# A nanobody against a helical face of a glycosyltransferase domain

A surface made largely of hydrocarbon offers a binder plenty to bury but few directional bonds to fix its orientation. Such was the problem posed by the glycosyltransferase subfamily 4-like N-terminal domain-containing protein from an Acidobacteriota bacterium, where helices and a loop presented aromatic and aliphatic side chains among scattered polar groups.

Target sequence: MKPCVLHLVDSFHQGGTERQALQLVRLLHEAGEYRVRMACLSGEGALRYEAERLELGEIPGFPLKSFYDANAVKQLRRLVHFIRAEEIELIHTHDFYTNIFGMTAAKLARTRHEKSSPFITDWIRRA

Starting binder, a 113-residue nanobody (VHH): QVQLQESGGGLVQPGGSLRLSCAASGTTFRFNLIGWYRQAPGKERELVASIFIFDVANYAESVEGRFTISRDNVKNTLYLQMNSLKPEDTAMYYCRDFKTDSWGQGTQVTVSS

Co-folded model of the target and the binder:
Amino acid sequence: MKPCVLHLVDSFHQGGTERQALQLVRLLHEAGEYRVRMACLSGEGALRYEAERLELGEIPGFPLKSFYDANAVKQLRRLVHFIRAEEIELIHTHDFYTNIFGMTAAKLARTRHEKSSPFITDWIRRA
Amino acid sequence: QVQLQESGGGLVQPGGSLRLSCAASGTTFRFNLIGWYRQAPGKERELVASIFIFDVANYAESVEGRFTISRDNVKNTLYLQMNSLKPEDTAMYYCRDFKTDSWGQGTQVTVSS
């Protein structure tokens, strides 16, 4: 079974980070070595259409306004469930806050999983 | 009123170690995203390490494997253990609480052969 990679993006607005993420996702999908999924913190942005055309499955959203409210807990639990259900082995993010959110979910997924949980590889800091 | 106070900086030889501390009042580090920044002369301030809930830590590539961020939630204090120090680690080091967007005054770290 191919390992599943999740690309977690902040949004689909046209920017260097978002376009780089989409290009990487397309190349990984076309190479066929990985099962590739996408998810987002905001479903808004002009690049959403291009992402949907890749036909990777539904792109779930995890909208956040703050790390410190009840909604953040809800979205975190939703992402943990998604990671477990899709058997995500690797999460790739492209910005700092998205990385913090993804790393937190991955750690929680590992806590309640009998087997290895996903790893966060890297993120690009726009500083 | 939030106050962050760094300490533990100093002069050290290459290969040496230092431990920075950041004591906080007016905010509680336990559930906040908090971190260490540094600023070398003539450079922009850069994130060195951050820590969030469940001890989720993040490091700049240049310090990973050498620096360790941690906190003591009882003392409400953030730490940065810096090992294998290099001259390029010379900078003013600042503590930041991301939730309140609060900064400390900084502590100077100088690594000189």
């Amino acid at each position: 079974m191919k390992p599943c990679v999740l690309h977690l993006v902040d949004s689909f607005h046209q920017g260097g980070t978002e376009r780089q993420a989409l290009q990487l996702v397309r190349l990984l999908h076309e190479a066929g070595e990985y099962r590739v999924r996408m998810a987002c913190l905001s479903g808004e942005g002009a690049l959403r259409y291009e992402a949907e055309r890749l036909e990777l499955g539904e792109i779930p959203g995890f909208p956040l306004k703050s790390f410190y409210d009840a909604n953040a807990v809800k979205q975190l639990r939703r992402l943990v469930h998604f990671i477990r259900a899709e058997e995500i082995e690797l999460i790739h993010t492209h910005d700092f806050y998205t990385n913090i959110f993804g790393m937190t979910a991955a750690k929680l997924a590992r806590t309640r999983h009998e087997k290895s949980s996903p790893f966060i590889t890297d993120w690009i800091r726009r500083a | 009123q939030v106050q962050l106070q760094e300490s533990g900086g100093g002069l050290v030889q290459p290969g040496g170690s230092l431990r920075l501390s950041c004591a906080a009042s007016g905010t509680t580090f336990r559930f906040n995203l908090i971190g260490w920044y540094r600023q070398a002369p003539g450079k922009e301030r850069e994130l060195v390490a951050s820590i969030f809930i469940f001890d989720v830590a993040n490091y700049a590539e240049s310090v990973e494997g050498r620096f360790t961020i941690s906190r003591d939630n009882v003392k409400n204090t953030l730490y940065l253990q810096m090992n294998s120090l290099k001259p390029e680690d010379t900078a003013m080091y600042y503590c930041r609480d991301f939730k309140t967007d609060s900064w400390g005054q900084g502590t100077q770290v100088t690594v000189s052969s």

All structures and binding effects described here came from computational prediction, not from experiment. Residues are numbered sequentially along each chain, without an antibody numbering scheme. Each round mutated the parent sequence, meaning the best design so far, and was judged against it.

## Round 1: p.Phe54Ser + p.Asn58Asp

In the binder's CDR2, Phe54 lay against target Thr104 and Leu108 and made a backbone hydrogen bond to Lys107. Binder Asn58 hydrogen-bonded to target Asn99 and touched Ile100. Serine and aspartate in their places brought a large predicted loss, with no reliable binding geometry. Removing a ring or adding a charge near apolar surface could each have been responsible.

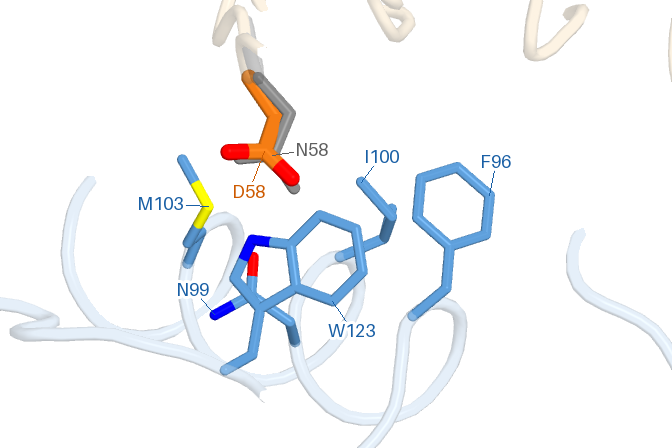
Mutation p.Asn58Asp overlaid on the parent pose, with the old side chain gray, the new one orange, and target residues including Asn99, Ile100 and Met103 blue. These views use one predicted model apiece and draw its polar contacts as dashes; a bond that most other predictions lack is treated as absent in the text.

## Round 2: p.Phe54Leu

Binder Phe54, beside target Thr104 and Leu108, was now changed alone, to leucine. The variant was predicted to bind far more weakly and could not be placed with confidence. Since leucine is also hydrophobic, the particular shape of the phenyl ring probably mattered.

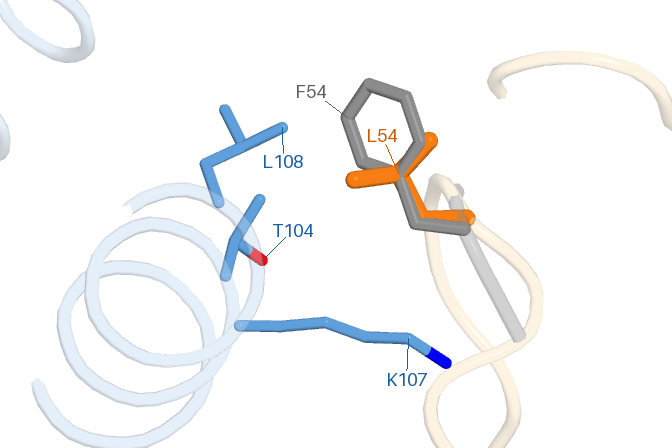
Mutation p.Phe54Leu overlaid on the parent pose, with target Thr104, Lys107 and Leu108.

## Round 3: p.Ser50Phe

Ser50 of CDR2, which touched target Phe96, became phenylalanine. This was expected to reduce affinity. The new ring met target Ile100 and the binder shifted. Although contacts formed elsewhere, binder Leu47 left target Phe96, and binder Leu33 lost Tyr97 and its backbone hydrogen bond to Tyr68. The added bulk may have displaced these neighbours.

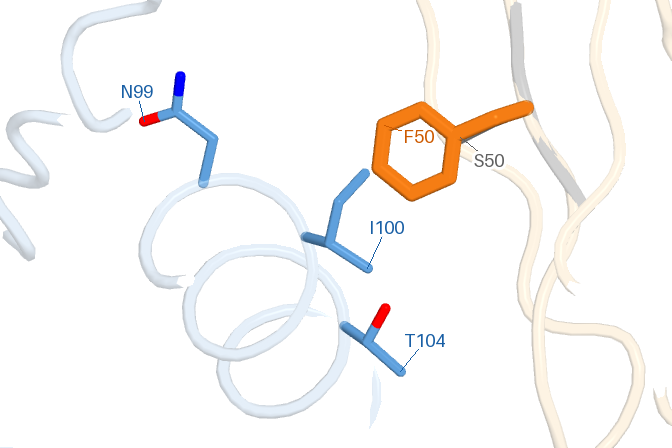
Mutation p.Ser50Phe near target Asn99, Ile100 and Thr104, with the parent overlaid on the new pose.

## Round 4: p.Ile53Leu

Ile53 of CDR2 rested on target Thr104. Its isomer leucine was predicted to strengthen binding and entered the parent sequence. Leu53 reached target Val73 and Leu76, as did binder Phe54, while binder Phe52 picked up Thr104. Some contacts were lost, including the backbone bond from binder Leu33 to target Tyr68. Moving the branch point outward probably suited the aliphatic patch around Val73.

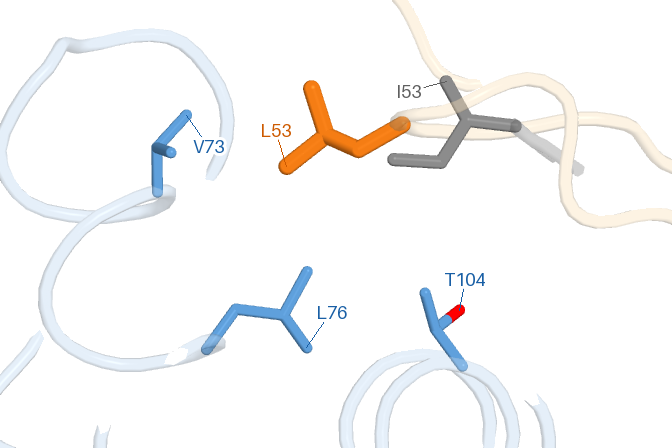
Mutation p.Ile53Leu with target Val73, Leu76 and Thr104.

## Round 5: p.Val56Thr + p.Ala57Pro

In the new parent's CDR2, Val56 contacted target Thr104, Lys107 and Leu108, and Ala57 made a backbone hydrogen bond to Lys107. Substituting threonine and proline was expected to reduce affinity sharply, and no dependable pose emerged. Threonine adds polarity, while proline restricts the backbone and lacks an amide hydrogen; either could have disturbed this segment.

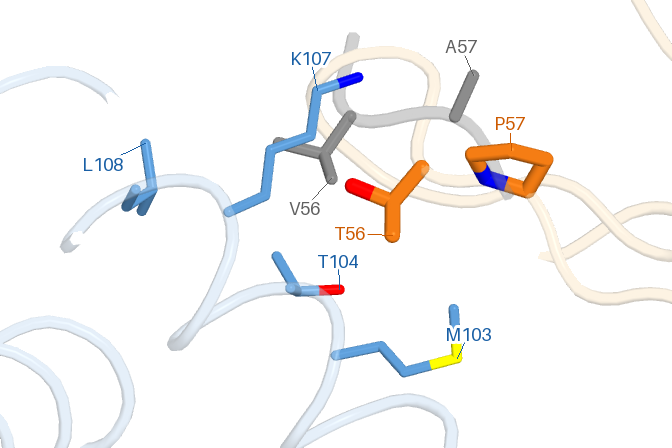
Mutations p.Val56Thr + p.Ala57Pro with target Met103, Thr104, Lys107 and Leu108.

## Round 6: p.Phe31Arg

Phe31 of CDR1 only grazed target Tyr68. Arginine here gave a predicted gain and was carried forward. It too scarcely reached Tyr68, so the contacts did not explain the result. Attraction to nearby target Asp69, or removal of a poorly buried ring, may have contributed.

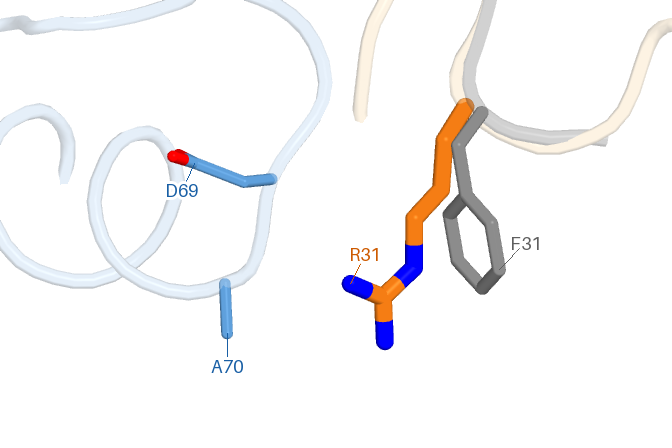
Mutation p.Phe31Arg with target Asp69 and Ala70.

## Round 7: p.Asn58Phe

Binder Asn58, by now hydrogen-bonded to target Lys107, became phenylalanine. Predicted affinity was essentially unchanged, and the parent sequence stood. The ring spread over target Ile100, Met103, Thr104 and Lys107, perhaps burying just enough surface to offset the lost hydrogen bond.

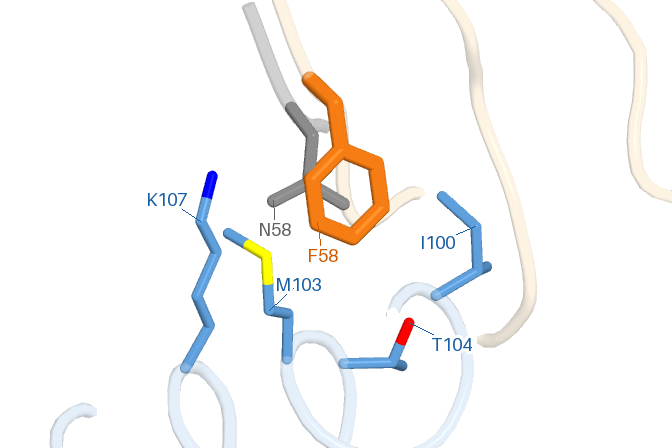
Mutation p.Asn58Phe with target Ile100, Met103, Thr104 and Lys107.

## Round 8: p.Asn32Ser + p.Phe52Tyr

Asn32 of CDR1 brushed target Tyr68, while Phe52 of CDR2 sat among target Phe67, Tyr68, Ile100 and Thr104. With serine and tyrosine respectively, the nanobody was predicted to bind more tightly, and both mutations were kept.

Tyr52 retained most of the ring's contacts and hydrogen-bonded to the backbone of target Phe67; Ser32 remained peripheral. Binder Arg31 reached target Asp69 and binder Leu53 reached Ala72, while binder Leu33 lost Tyr68. A hydroxyl anchoring an already packed ring was a plausible cause, although neither mutation was tested alone.

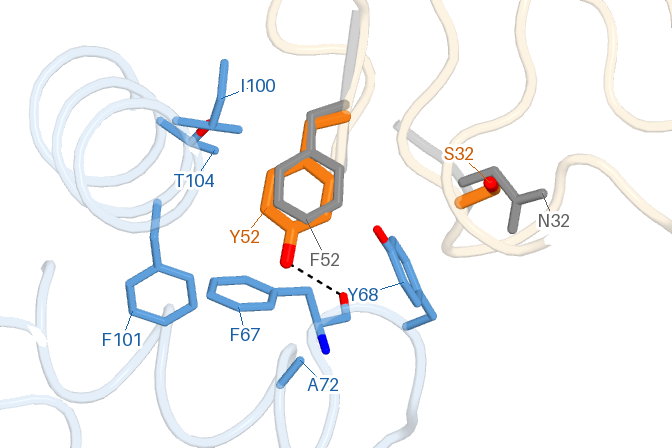
Mutations p.Asn32Ser + p.Phe52Tyr with target residues including Phe67, Tyr68, Ile100 and Thr104.

## Round 9: p.Leu33Phe + p.Tyr52Leu

Leu33 of CDR1, nestled against target Phe96, Tyr97 and Ile100, became phenylalanine, and binder Tyr52, bonded to target Phe67, became leucine. The pair was predicted to weaken binding greatly. In a shifted pose, Phe33 touched target Phe67, Phe96 and Ile100, Leu52 moved to Met103 and Thor104, and the hydrogen bond to Phe67 vanished. Crowding at position 33, loss of the tyrosine, or both may have moved the binder.

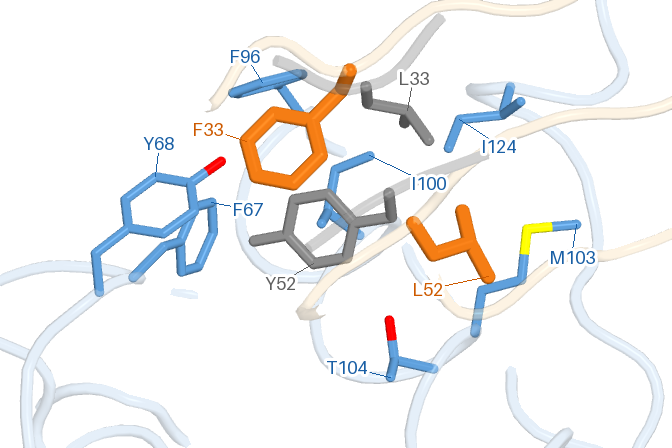
Mutations p.Leu33Phe + p.Tyr52Leu near target Phe67, Phe96, Ile100 and Met103, with the parent overlaid on the new pose.

## Round 10: p.Phe98Leu

Phe98 of CDR3 leaned on target Phe96 and Tyr97. A large predicted loss followed its replacement by leucine, and the binding geometry became uncertain. These target rings probably favored a broad aromatic partner over a smaller aliphatic one.

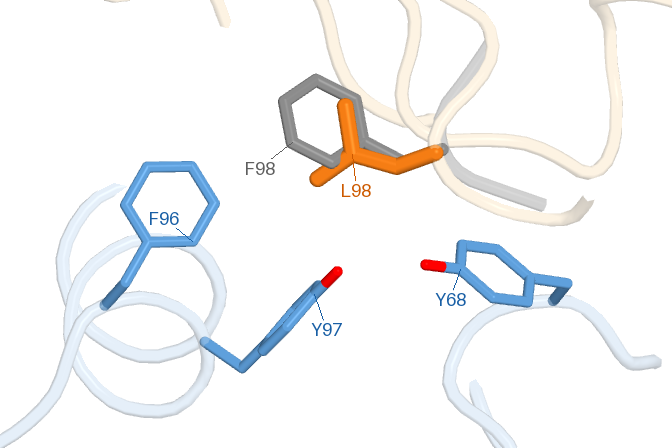
Mutation p.Phe98Leu overlaid on the parent pose, with target Tyr68, Phe96 and Tyr97.

## Round 11: p.Lys99Leu

Lys99 of CDR3 lay against target Tyr68. Leucine was expected to reduce affinity substantially. It kept that contact and even added a backbone hydrogen bond to Tyr68, but binder Leu33 and Phe98 both lost target Tyr97, and binder Arg31 lost Asp69. Lysine's length or charge may have supported the surrounding interface.

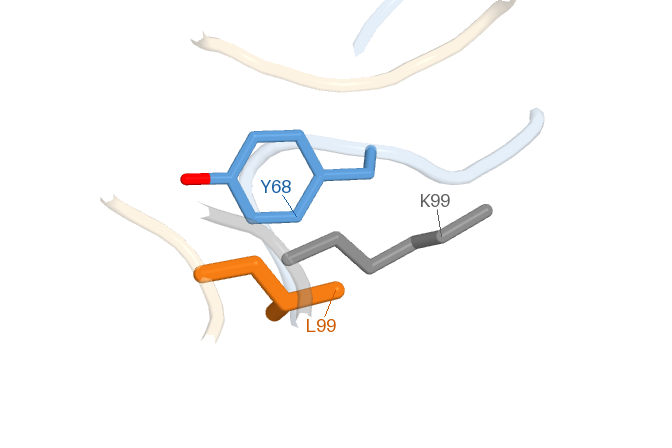
Mutation p.Lys99Leu with target Tyr68.

## Round 12: p.Asn58Gln

Binder Asn58, the hydrogen-bond partner of target Lys107, was lengthened to glutamine. Predicted binding stayed about level, so asparagine remained. Gln58 touched target Met103 instead, again suggesting that this hydrogen bond was replaceable.

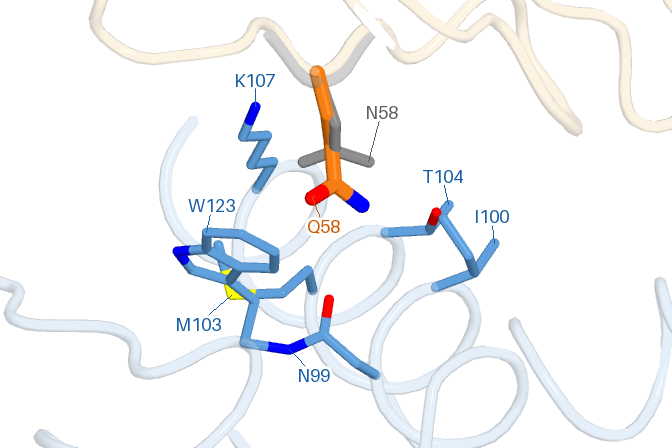
Mutation p.Asn58Gln with target residues including Asn99, Met103 and Lys107.

## Round 13: p.Ala57Leu

Binder Ala57, whose backbone bonded to target Lys107, became leucine. The result was a large predicted loss, without a trustworthy pose. Taken with the earlier proline variant, this suggested that the loop needed a small residue compatible with its backbone geometry.

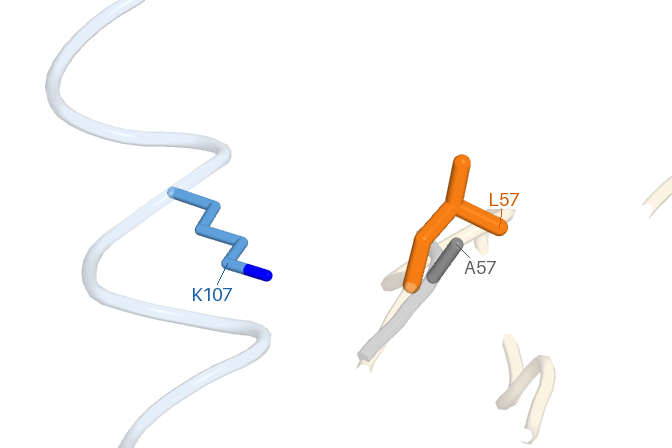
Mutation p.Ala57Leu overlaid on the parent pose, with target Lys107.

## Round 14: p.Leu53Val

Binder Leu53 covered target Ala72, Val73 and Leu76. With valine, the nanobody was predicted to bind much more weakly, and its placement was unresolved. Valine is shorter and, like the original isoleucine, branches at the β-carbon, so leucine's reach and shape probably fitted this patch better than either.

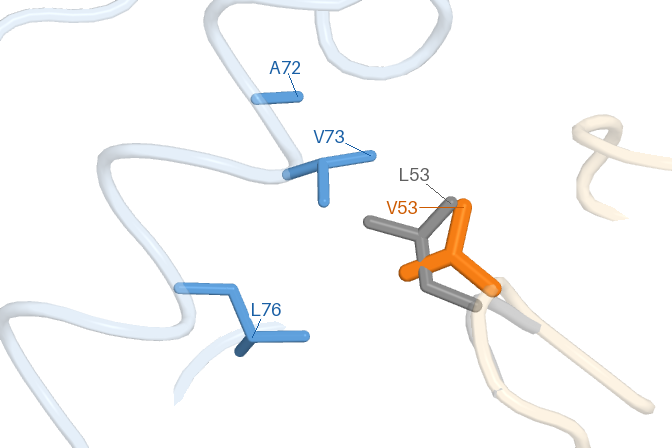
Mutation p.Leu53Val overlaid on the parent pose, with target Ala72, Val73 and Leu76.

## Round 15: p.Phe54Val + p.Phe98Leu

Binder Phe54 bridged target Val73, Leu76 and Leu108, and binder Phe98 met target Phe96 and Tyr97. Changing them to valine and leucine was predicted to weaken binding severely, leaving no credible complex. Because p.Phe98Leu alone had done likewise, the effect of valine could not be separated.

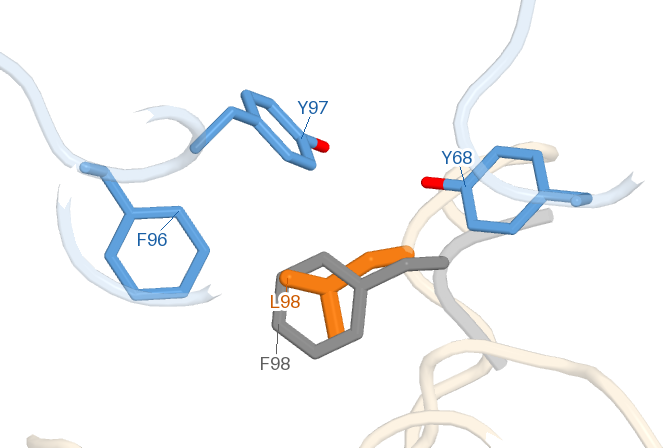
Mutation p.Phe98Leu in the double variant, overlaid on the parent pose with target Tyr68, Phe96 and Tyr97.

## Round 16: p.Arg31Gly + p.Phe54Tyr

Binder Arg31, touching target Asp69, became glycine, and binder Phe54, amid target Val73, Leu76 and Leu108, became tyrosine. The predicted loss was large, and no contacts could be reliably assigned. Glycine may have loosened CDR1 and forfeited the Asp69 contact, or the hydroxyl may have lacked a partner among aliphatic side chains.

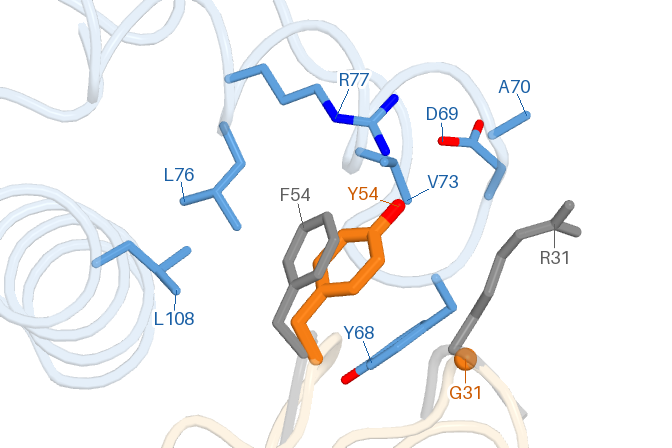
Mutations p.Arg31Gly + p.Phe54Tyr overlaid on the parent pose, with target residues including Asp69, Val73, Leu76 and Leu108.

## What the predictions favored

The best design came from round 8 and carried p.Phe31Arg + p.Asn32Ser + p.Phe52Tyr + p.Ile53Leu. It was predicted to bind far more tightly than the starting nanobody, through a confidently modelled interface.

Final sequence: QVQLQESGGGLVQPGGSLRLSCAASGTTFRRSLIGWYRQAPGKERELVASIYLFDVANYAESVEGRFTISRDNVKNTLYLQMNSLKPEDTAMYYCRDFKTDSWGQGTQVTVSS

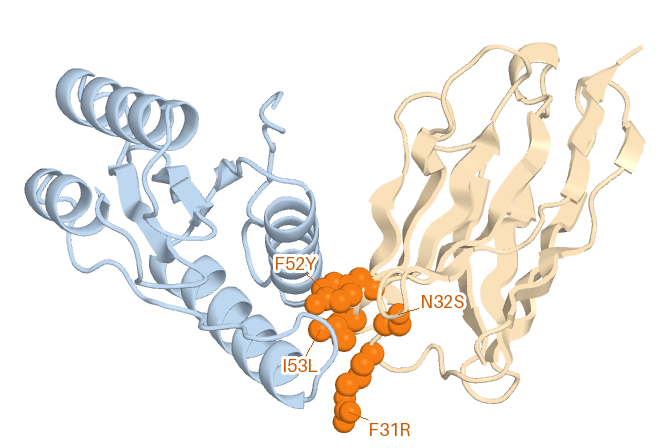
The final complex, with the target pale blue, the binder pale orange and side chains that differ from the start as orange spheres.

The predictions favored closely fitted hydrophobic side chains. Binder Leu53 and Phe54 covered the target's aliphatic patch around Val73 and Leu76, while binder Leu33, framework Leu47 and Phe98 met the aromatic patch around Phe96. Binder Tyr52 combined ring packing with a hydrogen bond to the target backbone, and Val56 and Ala57 held the region of target Lys107. Long, positively charged residues at binder positions 31 and 99 suited the target loop bearing Tyr68 and Asp69.

Binder position 58 accepted phenylalanine or glutamine without predicted benefit. The changes to avoid were added bulk at 50 or 57, β-branching at 53, and leucine in place of Phe54, Phe98 or Lys99. On this largely apolar site, hydrophobicity alone was a poor guide to predicted affinity, and the shape of each side chain appeared to matter more.